# Side-chain replacements in a minibinder against an FkbM family methyltransferase

The target is an FkbM family methyltransferase from Devosiaceae.

Target sequence: MTRGRSIYLDFGANDGSTVAAYLAAAKVDLCYAFEPNPTLAAALRLRFDGQGVEVVEKAAWDRDGTMPLYLGHSQSSTLLTGKVPLDNYPEYVITYDASVDVVTLDTAKWLRETIRPGDEVVMKMDIEGSEYVVLPKLIEGGEIDMIAELRCEFHPERFPAYQGLHGDLVKDLASRTRLVEWH

Starting binder sequence: SEEDLEWKAMTFGAYLLQYKLIKEKTGSIDDKKVKALKKRAKDDAGDDGLEDYLEIAEKYAEKLLKVVKKNR

Computed backbone of the complex, before any changes:
Amino acid sequence: MTRGRSIYLDFGANDGSTVAAYLAAAKVDLCYAFEPNPTLAAALRLRFDGQGVEVVEKAAWDRDGTMPLYLGHSQSSTLLTGKVPLDNYPEYVITYDASVDVVTLDTAKWLRETIRPGDEVVMKMDIEGSEYVVLPKLIEGGEIDMIAELRCEFHPERFPAYQGLHGDLVKDLASRTRLVEWH
Amino acid sequence: SEEDLEWKAMTFGAYLLQYKLIKEKTGSIDDKKVKALKKRAKDDAGDDGLEDYLEIAEKYAEKLLKVVKKNR
């Protein structure tokens, strides 16, 4: 009788720091790192070669497709056009004149196709506002129940269109999974 | 550590490469984005380490280009 798998999902893997930190602290059967930026995905493949990390070059979204990924001033990227700078760092404005077309992922569908009953899933989600598009769909469809622990970094102050929804979303998530928030 | 700095330089190289590819496609890119990346590199490496950091980043950018083309 085989045991359930221990799975780590890192949405918005970026430079791989959170993947590396998780693998140093825990042993997993499967690790998926999602990063839509093609050159960052290539860097992740080089960094974790031979370490059992599957790099998925797709942006977490509510449907499969292709969308522009807008590049910020350094390590900030988003699918959303309404991101605002921090009050005390106005130079961190995302200008929408630089983008790369990326493949989007229907996250709910991917979870249903990949996660099996008995799997122990830890999910990190730091996807620059797309949390407000993806997570409500996971709640509505019930896929959130597959997640034993959700690690999420929200930035409601940077996404005014979703600021009013943030409080209710956090409450709904915390009622359905072990929600771990930070900065 | 020296390994941590190498991974930071590789990531910076990935951002440089992405902007280069966008510039090749569109003919231009906002100089502010490149300037902001260079400022971030200085923050990561410090003044004394910047030249070595950028050299590592350029080496990785060339290697990353091969990886990107291989996966496309």
């Amino acid at each position: 009788m085989t045991r359930g798998r221990s799975i780590y999902l890192d949405f918005g893997a970026n430079d791989g720091s959170t993947v590396a930190a998780y693998l140093a602290a825990a042993k997993v059967d499967l690790c998926y790192a999602f990063e839509p930026n093609p050159t960052l995905a290539a860097a992740l493949r080089l960094r974790f070669d031979g370490q059992g990390v599957e790099v998925v070059e797709k942006a977490a979204w509510d449907r499969d497709g292709t969308m522009p990924l807008y590049l910020g001033h350094s390590q900030s990227s988003t699918l959303l056009t309404g991101k605002v700078p921090l009050d005390n760092y106005p130079e961190y404005v995302i200008t929408y004149d630089a983008s790369v077309d990326v493949v989007t992922l229907d996250t709910a569908k991917w979870l249903r196709e990949t996660i099996r009953p008995g799997d122990e899933v830890v999910m990190k989600m730091d996807i620059e506002g797309s949390e407000y598009v993806v997570l409500p769909k996971l709640i509505e469809g019930g896929e959130i129940d597959m997640i034993a622990e959700l690690r999420c970094e929200f930035h409601p102050e940077r996404f005014p269109a979703y600021q009013g929804l943030h409080g209710d979303l956090v409450k709904d998530l915390a009622s359905r999974t072990r929600l771990v928030e930070w900065h | 550590s020296e390994e941590d700095l190498e991974w930071k330089a590789m990531t910076f190289g990935a951002y440089l490469l992405q902007y280069k590819l966008i510039k090749e496609k569109t003919g231009s890119i906002d100089d502010k984005k490149v300037k902001a990346l260079k400022k971030r590199a200085k923050d990561d490496a410090g003044d004394d380490g910047l030249e070595d950091y950028l050299e590592i980043a350029e080496k990785y950018a060339e290697k990353l280009l091969k990886v990107v083309k291989k996966n496309r």

Every structure and binding effect described here is a computed prediction, and none has been measured.

## Tryptophan in place of Leu64

The binder takes tryptophan in place of Leu64, and its predicted grip on the target loosens. In the parent sequence, this leucine on the binder's third helix rests against Ala42, Ala43 and Leu46, a nonpolar patch on a target helix. The binder now adopts a different pose, with tryptophan meeting the target's Pro38 and hydrogen bonding to Thr39. The indole ring is probably too bulky for the leucine's seat, so the parent keeps Leu64.

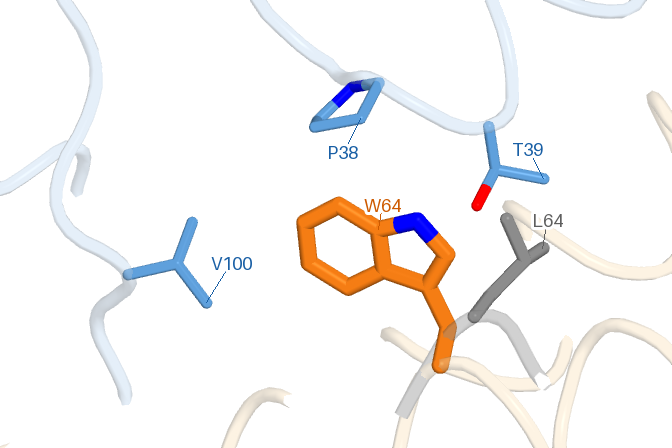
Tryptophan (orange) in place of Leu64 (gray), near target residues Pro38, Thr39 and Val100 (blue), with the old binder overlaid on the new pose. Each close-up shows one of several predicted models, with close polar atoms joined by dashes; some don't hold up in repeat predictions, and the text doesn't count them.

## Tyrosine in place of Thr11

The model suggests that tyrosine in place of Thr11 leaves affinity far lower than before. Threonine, on the binder's first helix, touches the target's Asp15. Tyrosine also reaches the target's Asn14, Leu40 and Gln75 and hydrogen bonds to the Ser74 backbone. Meanwhile, the binder's Tyr15 trades its hydrogen bonds to Asn14 and the Gln75 backbone for one to the Ser74 backbone. The new ring seems to crowd a space its neighbor already fills, and Thr11 stays.

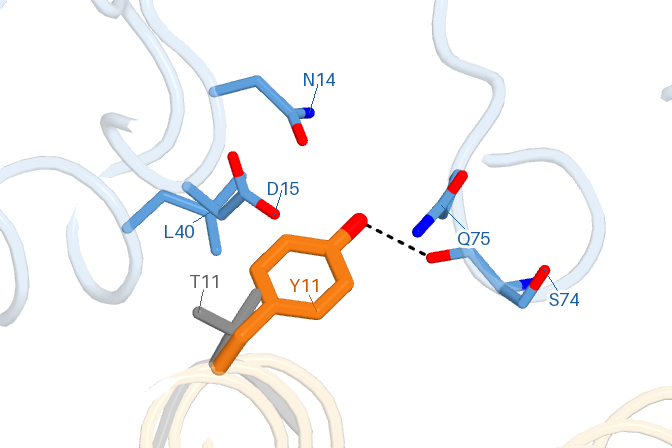
Tyrosine in place of Thr11, with the target's Asn14, Asp15, Leu40, Ser74 and Gln75.

## Glutamine in place of Asn71

The variant with glutamine in place of Asn71 has about the same predicted affinity as the parent. This asparagine, at the end of the binder's third helix, only grazes the target's Arg45. The longer amide finds no lasting partner, and the binder's Val67 loses touch with the target's Ala42. Neither change appears to matter much, and the parent is unchanged.

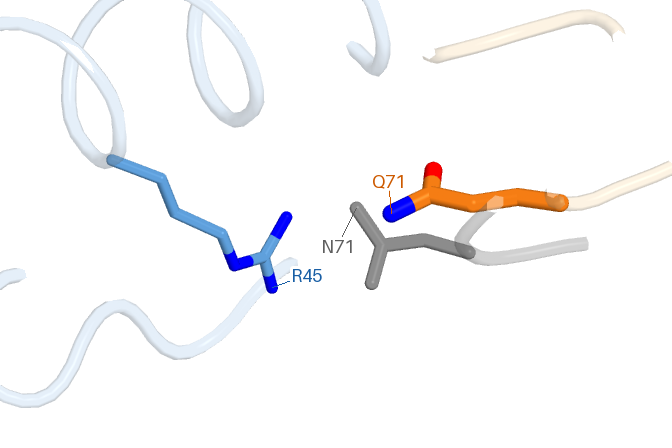
Glutamine in place of Asn71, beside the target's Arg45.

## Aspartate in place of Tyr15

With aspartate in place of Tyr15, the binder's modelled hold weakens sharply. The tyrosine extends from the first helix to lie against the target's Leu40 and Gln75, hydrogen bonding to Asn14 and the Gln75 backbone. Aspartate keeps none of this. The pose shifts, and although the binder's Gln18 and Lys25 find new partners, its Trp7 leaves the target's Arg47 and its Met10 leaves Ala43 and Leu46. A short, charged group is presumably a poor substitute for a ring beside leucine. Tyr15 remains.

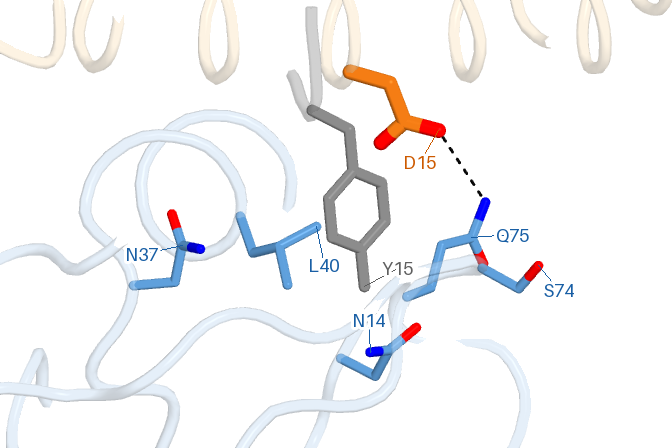
Aspartate in place of Tyr15, with the target's Asn14, Leu40, Ser74 and Gln75.

## Glutamine in place of Ala14

Calculations put affinity much lower with glutamine in place of the binder's Ala14. This first-helix alanine sits against the target's Thr39 and Leu40, with a backbone hydrogen bond to Thr39. The variant cannot be placed on the target with any certainty, so its contacts are unknown. A long polar side chain may simply not fit where the helices come so close. The replacement is dropped.

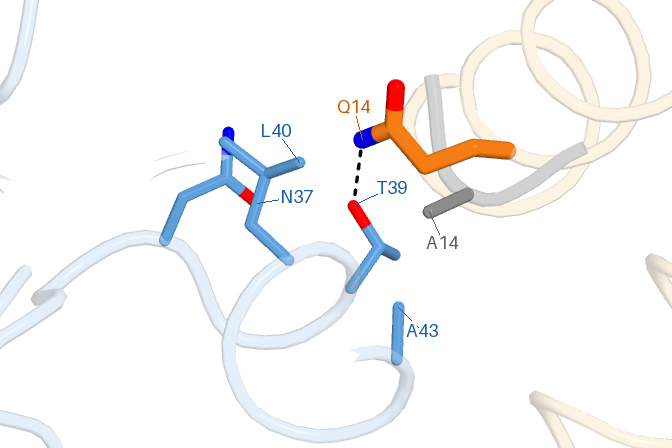
Glutamine in place of Ala14, with the target's Asn37, Thr39, Leu40 and Ala43.

## Tryptophan in place of Ile22

Tryptophan in place of Ile22 brings a large predicted loss of affinity. From the binder's first helix, isoleucine contacts the target's strand residues Leu71 and Ser99. Tryptophan lies against Asp97 and Ala98 instead, and the binder's Tyr15 gives up the target's Gln75 for a hydrogen bond to the Ser74 backbone. A compact nonpolar side chain likely suits Leu71 better than a broad ring does, and Ile22 is retained.

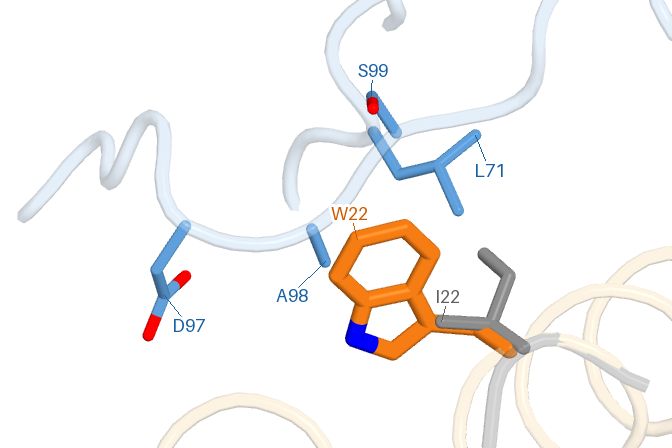
Tryptophan in place of Ile22, with the target's Leu71, Asp97, Ala98 and Ser99.

## Methionine in place of Ala14

Given methionine in place of Ala14, the binder is expected to grip much more loosely. Methionine still touches the target's Leu40, but the contact and backbone hydrogen bond with Thr39 disappear. As the pose shifts, the binder's Trp7 and Met10 lose contacts along the target helix, despite gains for its Gln18 and Val67. Since a nonpolar side chain also fares badly here, size looks like the problem. The parent keeps alanine.

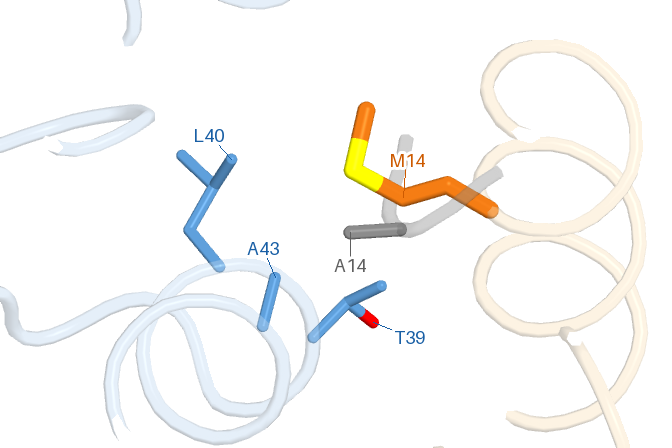
Methionine in place of Ala14, with the target's Thr39, Leu40 and Ala43.

## Phenylalanine in place of Leu17

The model suggests that phenylalanine in place of Leu17 leaves affinity roughly where it was. Leucine, on the binder's first helix, touches the target's Thr39, whereas phenylalanine makes no persistent contact and the binder sits in a different pose. The contacts do not explain why that rearrangement costs so little. Without a gain, Leu17 stays.

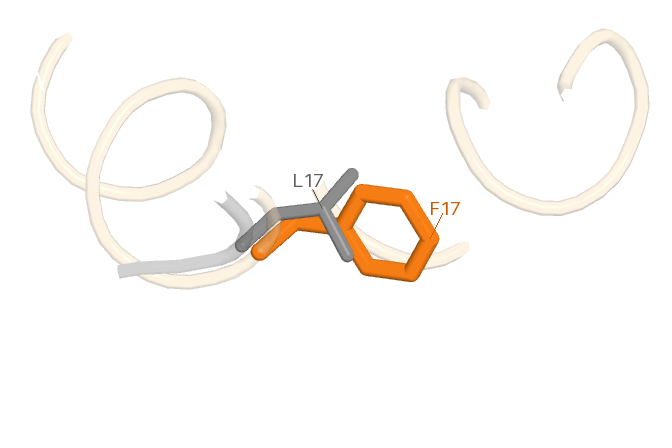
Phenylalanine in place of Leu17, with the old binder overlaid on the new pose and no target residue near enough to show.

## Glutamine in place of Arg40

For glutamine in place of Arg40, the prediction is near parity with the parent. Arginine, on the binder's second helix, brushes the target's Gln75, and glutamine brushes both Ser74 and Gln75. The positive charge has no salt bridge to the target to lose, which may be why a neutral polar residue serves as well. The parent is left as it is.

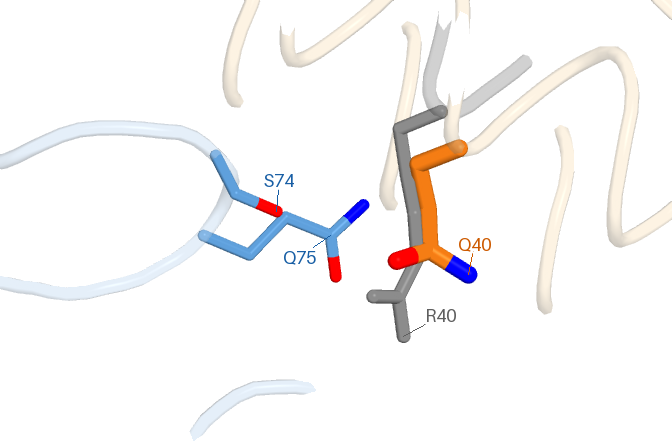
Glutamine in place of Arg40, near the target's Ser74 and Gln75.

## Asparagine in place of Val68

Putting asparagine in place of Val68 loosens the predicted grip. Valine, on the binder's third helix, rests on the target's Thr39. Asparagine only skims Pro38, and the binder's neighboring Val67 loses the target's Ala42. Valine's methyl groups probably cover this part of the target helix better than an amide that finds no hydrogen bond there. Val68 is kept.

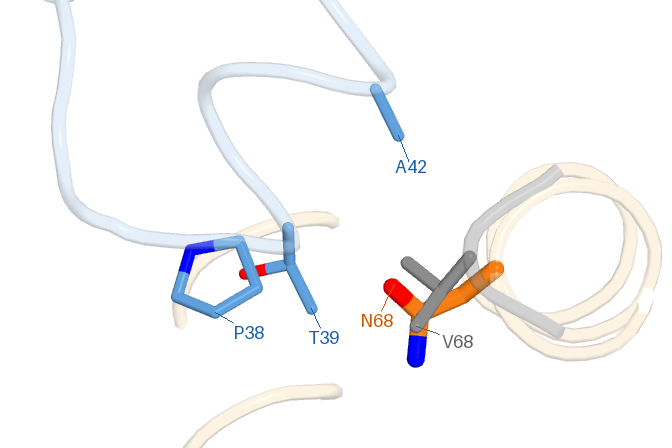
Asparagine in place of Val68, with the target's Pro38, Thr39 and Ala42.

## Valine in place of Ala14

Modelling indicates that valine in place of Ala14 leaves affinity far below the parent's. Valine touches the target's Thr39 and Leu40, as alanine does, but the backbone hydrogen bond to Thr39 is gone. The pose shifts, and the binder's Trp7 and Met10 again lose contacts with the target helix. Together with glutamine and methionine, this suggests that even modest extra bulk pries the helices apart, so alanine stays.

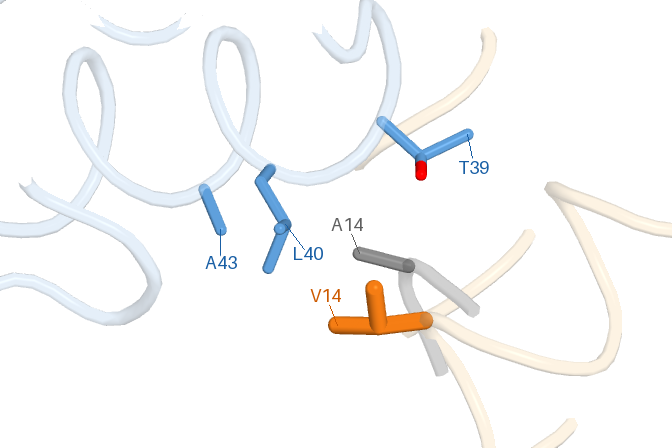
Valine in place of Ala14, with the target's Thr39, Leu40 and Ala43.

## Arginine in place of Lys33

The variant with arginine in place of Lys33 gains predicted affinity. Lysine, on the binder's second helix, forms a salt bridge with the target's Asp97, hydrogen bonds to the side chain and backbone of Thr95, and touches Ala98. Arginine preserves all of this while adding a hydrogen bond to the target's Leu71 backbone and contact with His73. Its broad guanidinium group offers more hydrogen bond donors, which plausibly lets it span these neighboring stretches of the target. This variant becomes the parent sequence.

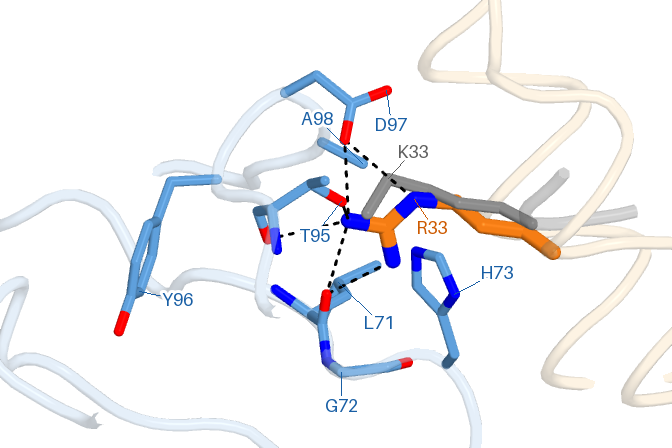
Arginine in place of Lys33, with the target's Leu71, His73, Thr95, Asp97 and Ala98.

## Alanine in place of Leu64

When the new parent receives alanine in place of Leu64, its computed hold slackens. Alanine gives up the target's Ala42, Ala43 and Leu46 and only grazes Thr39. The pose shifts, the binder's Met10 leaves Leu46, and its Tyr15 and Tyr19 lose hydrogen bonds to the target backbone. With both a larger and a smaller replacement falling short, leucine appears well sized for this patch and is retained.

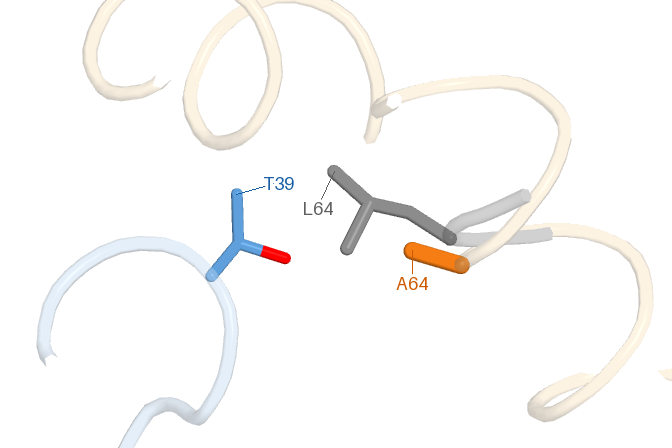
Alanine in place of Leu64, near the target's Thr39, with the old binder overlaid on the new pose.

## Lysine in place of Glu58

The model suggests that lysine in place of Glu58 leaves affinity essentially unchanged. Neither residue, at this spot on the binder's third helix, makes sustained contact with the target. The charge reversal is probably too far from the interface to matter, and it is not carried forward.

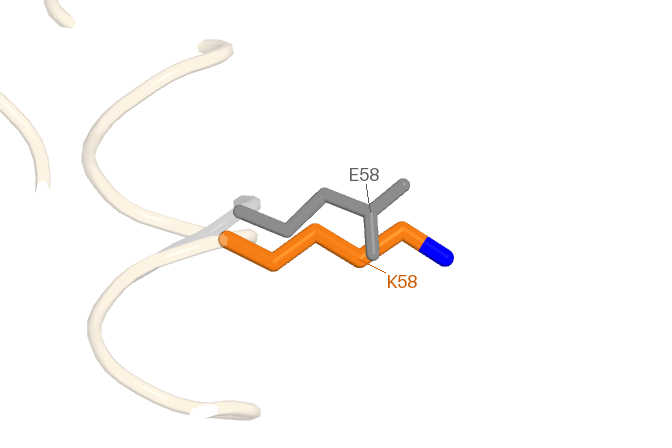
Lysine in place of Glu58, with no target residue within drawing distance.

## Leucine in place of Asp30

Leucine in place of Asp30 gives about level predicted affinity. The aspartate sits in the loop between the binder's first and second helices, close to the like charge of the target's Asp97. Leucine removes that pairing and lightly touches the target's Ala98. Any repulsion may be mild, or its relief offset by some other cost. Asp30 remains.

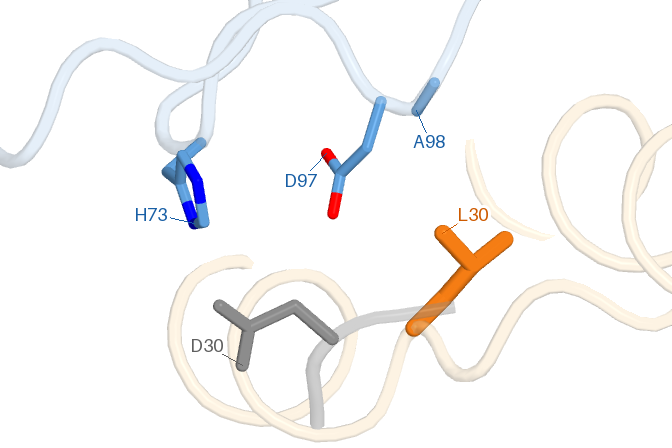
Leucine in place of Asp30, with the target's His73, Asp97 and Ala98.

## Phenylalanine in place of Tyr15

With phenylalanine in place of Tyr15, the binder's predicted grip stays much as it was. The ring still lies against the target's Leu40 and Gln75, but without a hydroxyl it loses the hydrogen bond to the Gln75 backbone. Set beside the aspartate variant, this implies that the ring matters more than the hydrogen bond. The parent keeps tyrosine.

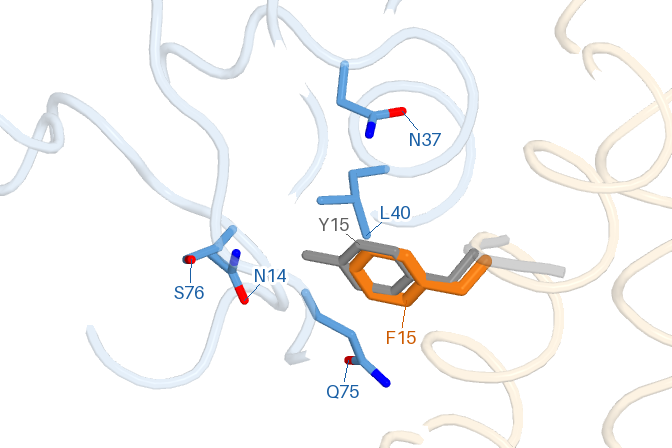
Phenylalanine in place of Tyr15, with the target's Asn14, Leu40 and Gln75.

## Histidine in place of Lys32

Calculations leave affinity about where it was with histidine in place of Lys32. From the binder's second helix, both residues make only glancing contact with the target's His73. The binder's adjacent Arg33 loses its hydrogen bond to the target's Thr95 backbone, hinting that this bond is dispensable. The replacement is not adopted.

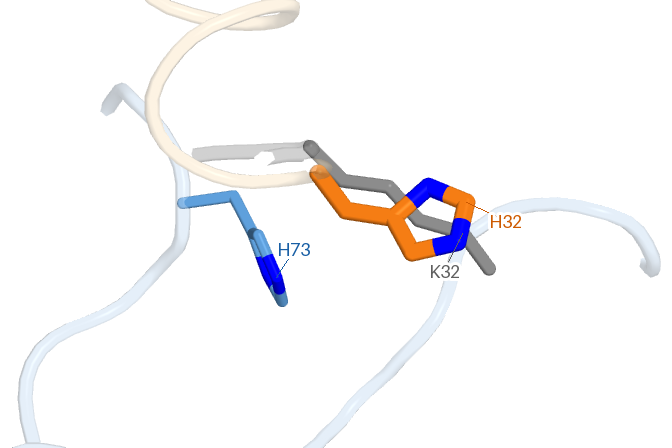
Histidine in place of Lys32, beside the target's His73.

## Asparagine in place of Tyr19

The variant with asparagine in place of Tyr19 shows a predicted gain in affinity. Tyrosine, on the binder's first helix, leans on the target's Leu71 and hydrogen bonds to the Gly72 backbone, while asparagine has no stable target contact.

The gains appear elsewhere. The binder's Gln18 leaves the target's Thr39 to touch Leu71 and hydrogen bond to Asn37, and its Lys25 hydrogen bonds to the Ser99 backbone. The binder's Arg33, however, loses Ala98 and its bond to the Thr95 backbone. Removing the ring may let neighboring side chains settle more favorably, though the contacts alone cannot establish this. The replacement is carried forward.

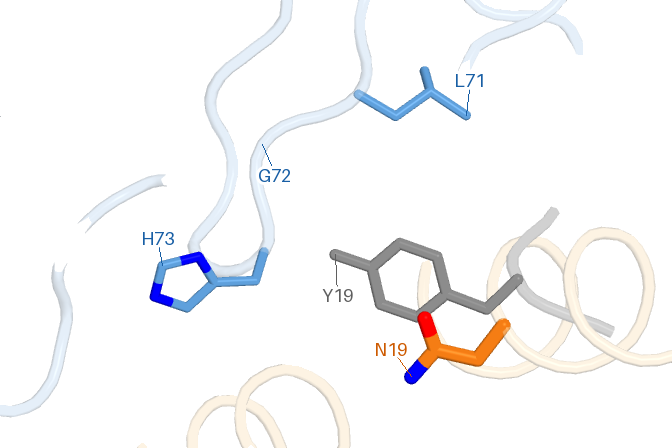
Asparagine in place of Tyr19, with the target's Leu71, Gly72 and His73.

## The resulting design

The best design combines arginine in place of Lys33 with asparagine in place of Tyr19. Its predicted binding is far better than the starting binder's, and its interface is modelled with confidence.

Final binder sequence: SEEDLEWKAMTFGAYLLQNKLIKEKTGSIDDKRVKALKKRAKDDAGDDGLEDYLEIAEKYAEKLLKVVKKNR

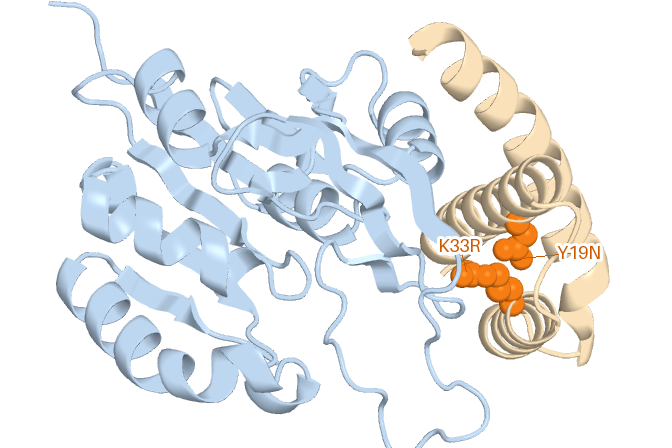
The final complex, with the target in pale blue, the binder in pale orange and the side chains that differ from the start as orange spheres.

## What this target wants from a binder

The predictions favor a close, largely nonpolar fit along the target helix from Pro38 to Arg47. On the binder, that means alanine at position 14 against Thr39 and Leu40, leucine at 64 over Ala42, Ala43 and Leu46, and valine at 68 on Thr39. The binder's Trp7 and Met10 extend this surface toward Arg47, though neither is tested by replacement.

Toward the target's loops and strands, the predictions favor an aromatic ring at binder position 15, with the hydroxyl optional, and the compact threonine and isoleucine at 11 and 22. Arginine is preferred to lysine at 33, where in the final design it pairs with the target's Asp97, touches His73 and hydrogen bonds to the backbones of Leu71 and Gly72. At binder position 19, asparagine is preferred to tyrosine despite making less contact itself.

The changes to avoid, on these predictions, are added bulk at binder positions 11, 14 and 22, a much larger or smaller residue at 64, and short polar residues at 15 or 68. The replacements tried at 17, 30, 32, 40, 58 and 71 make little predicted difference.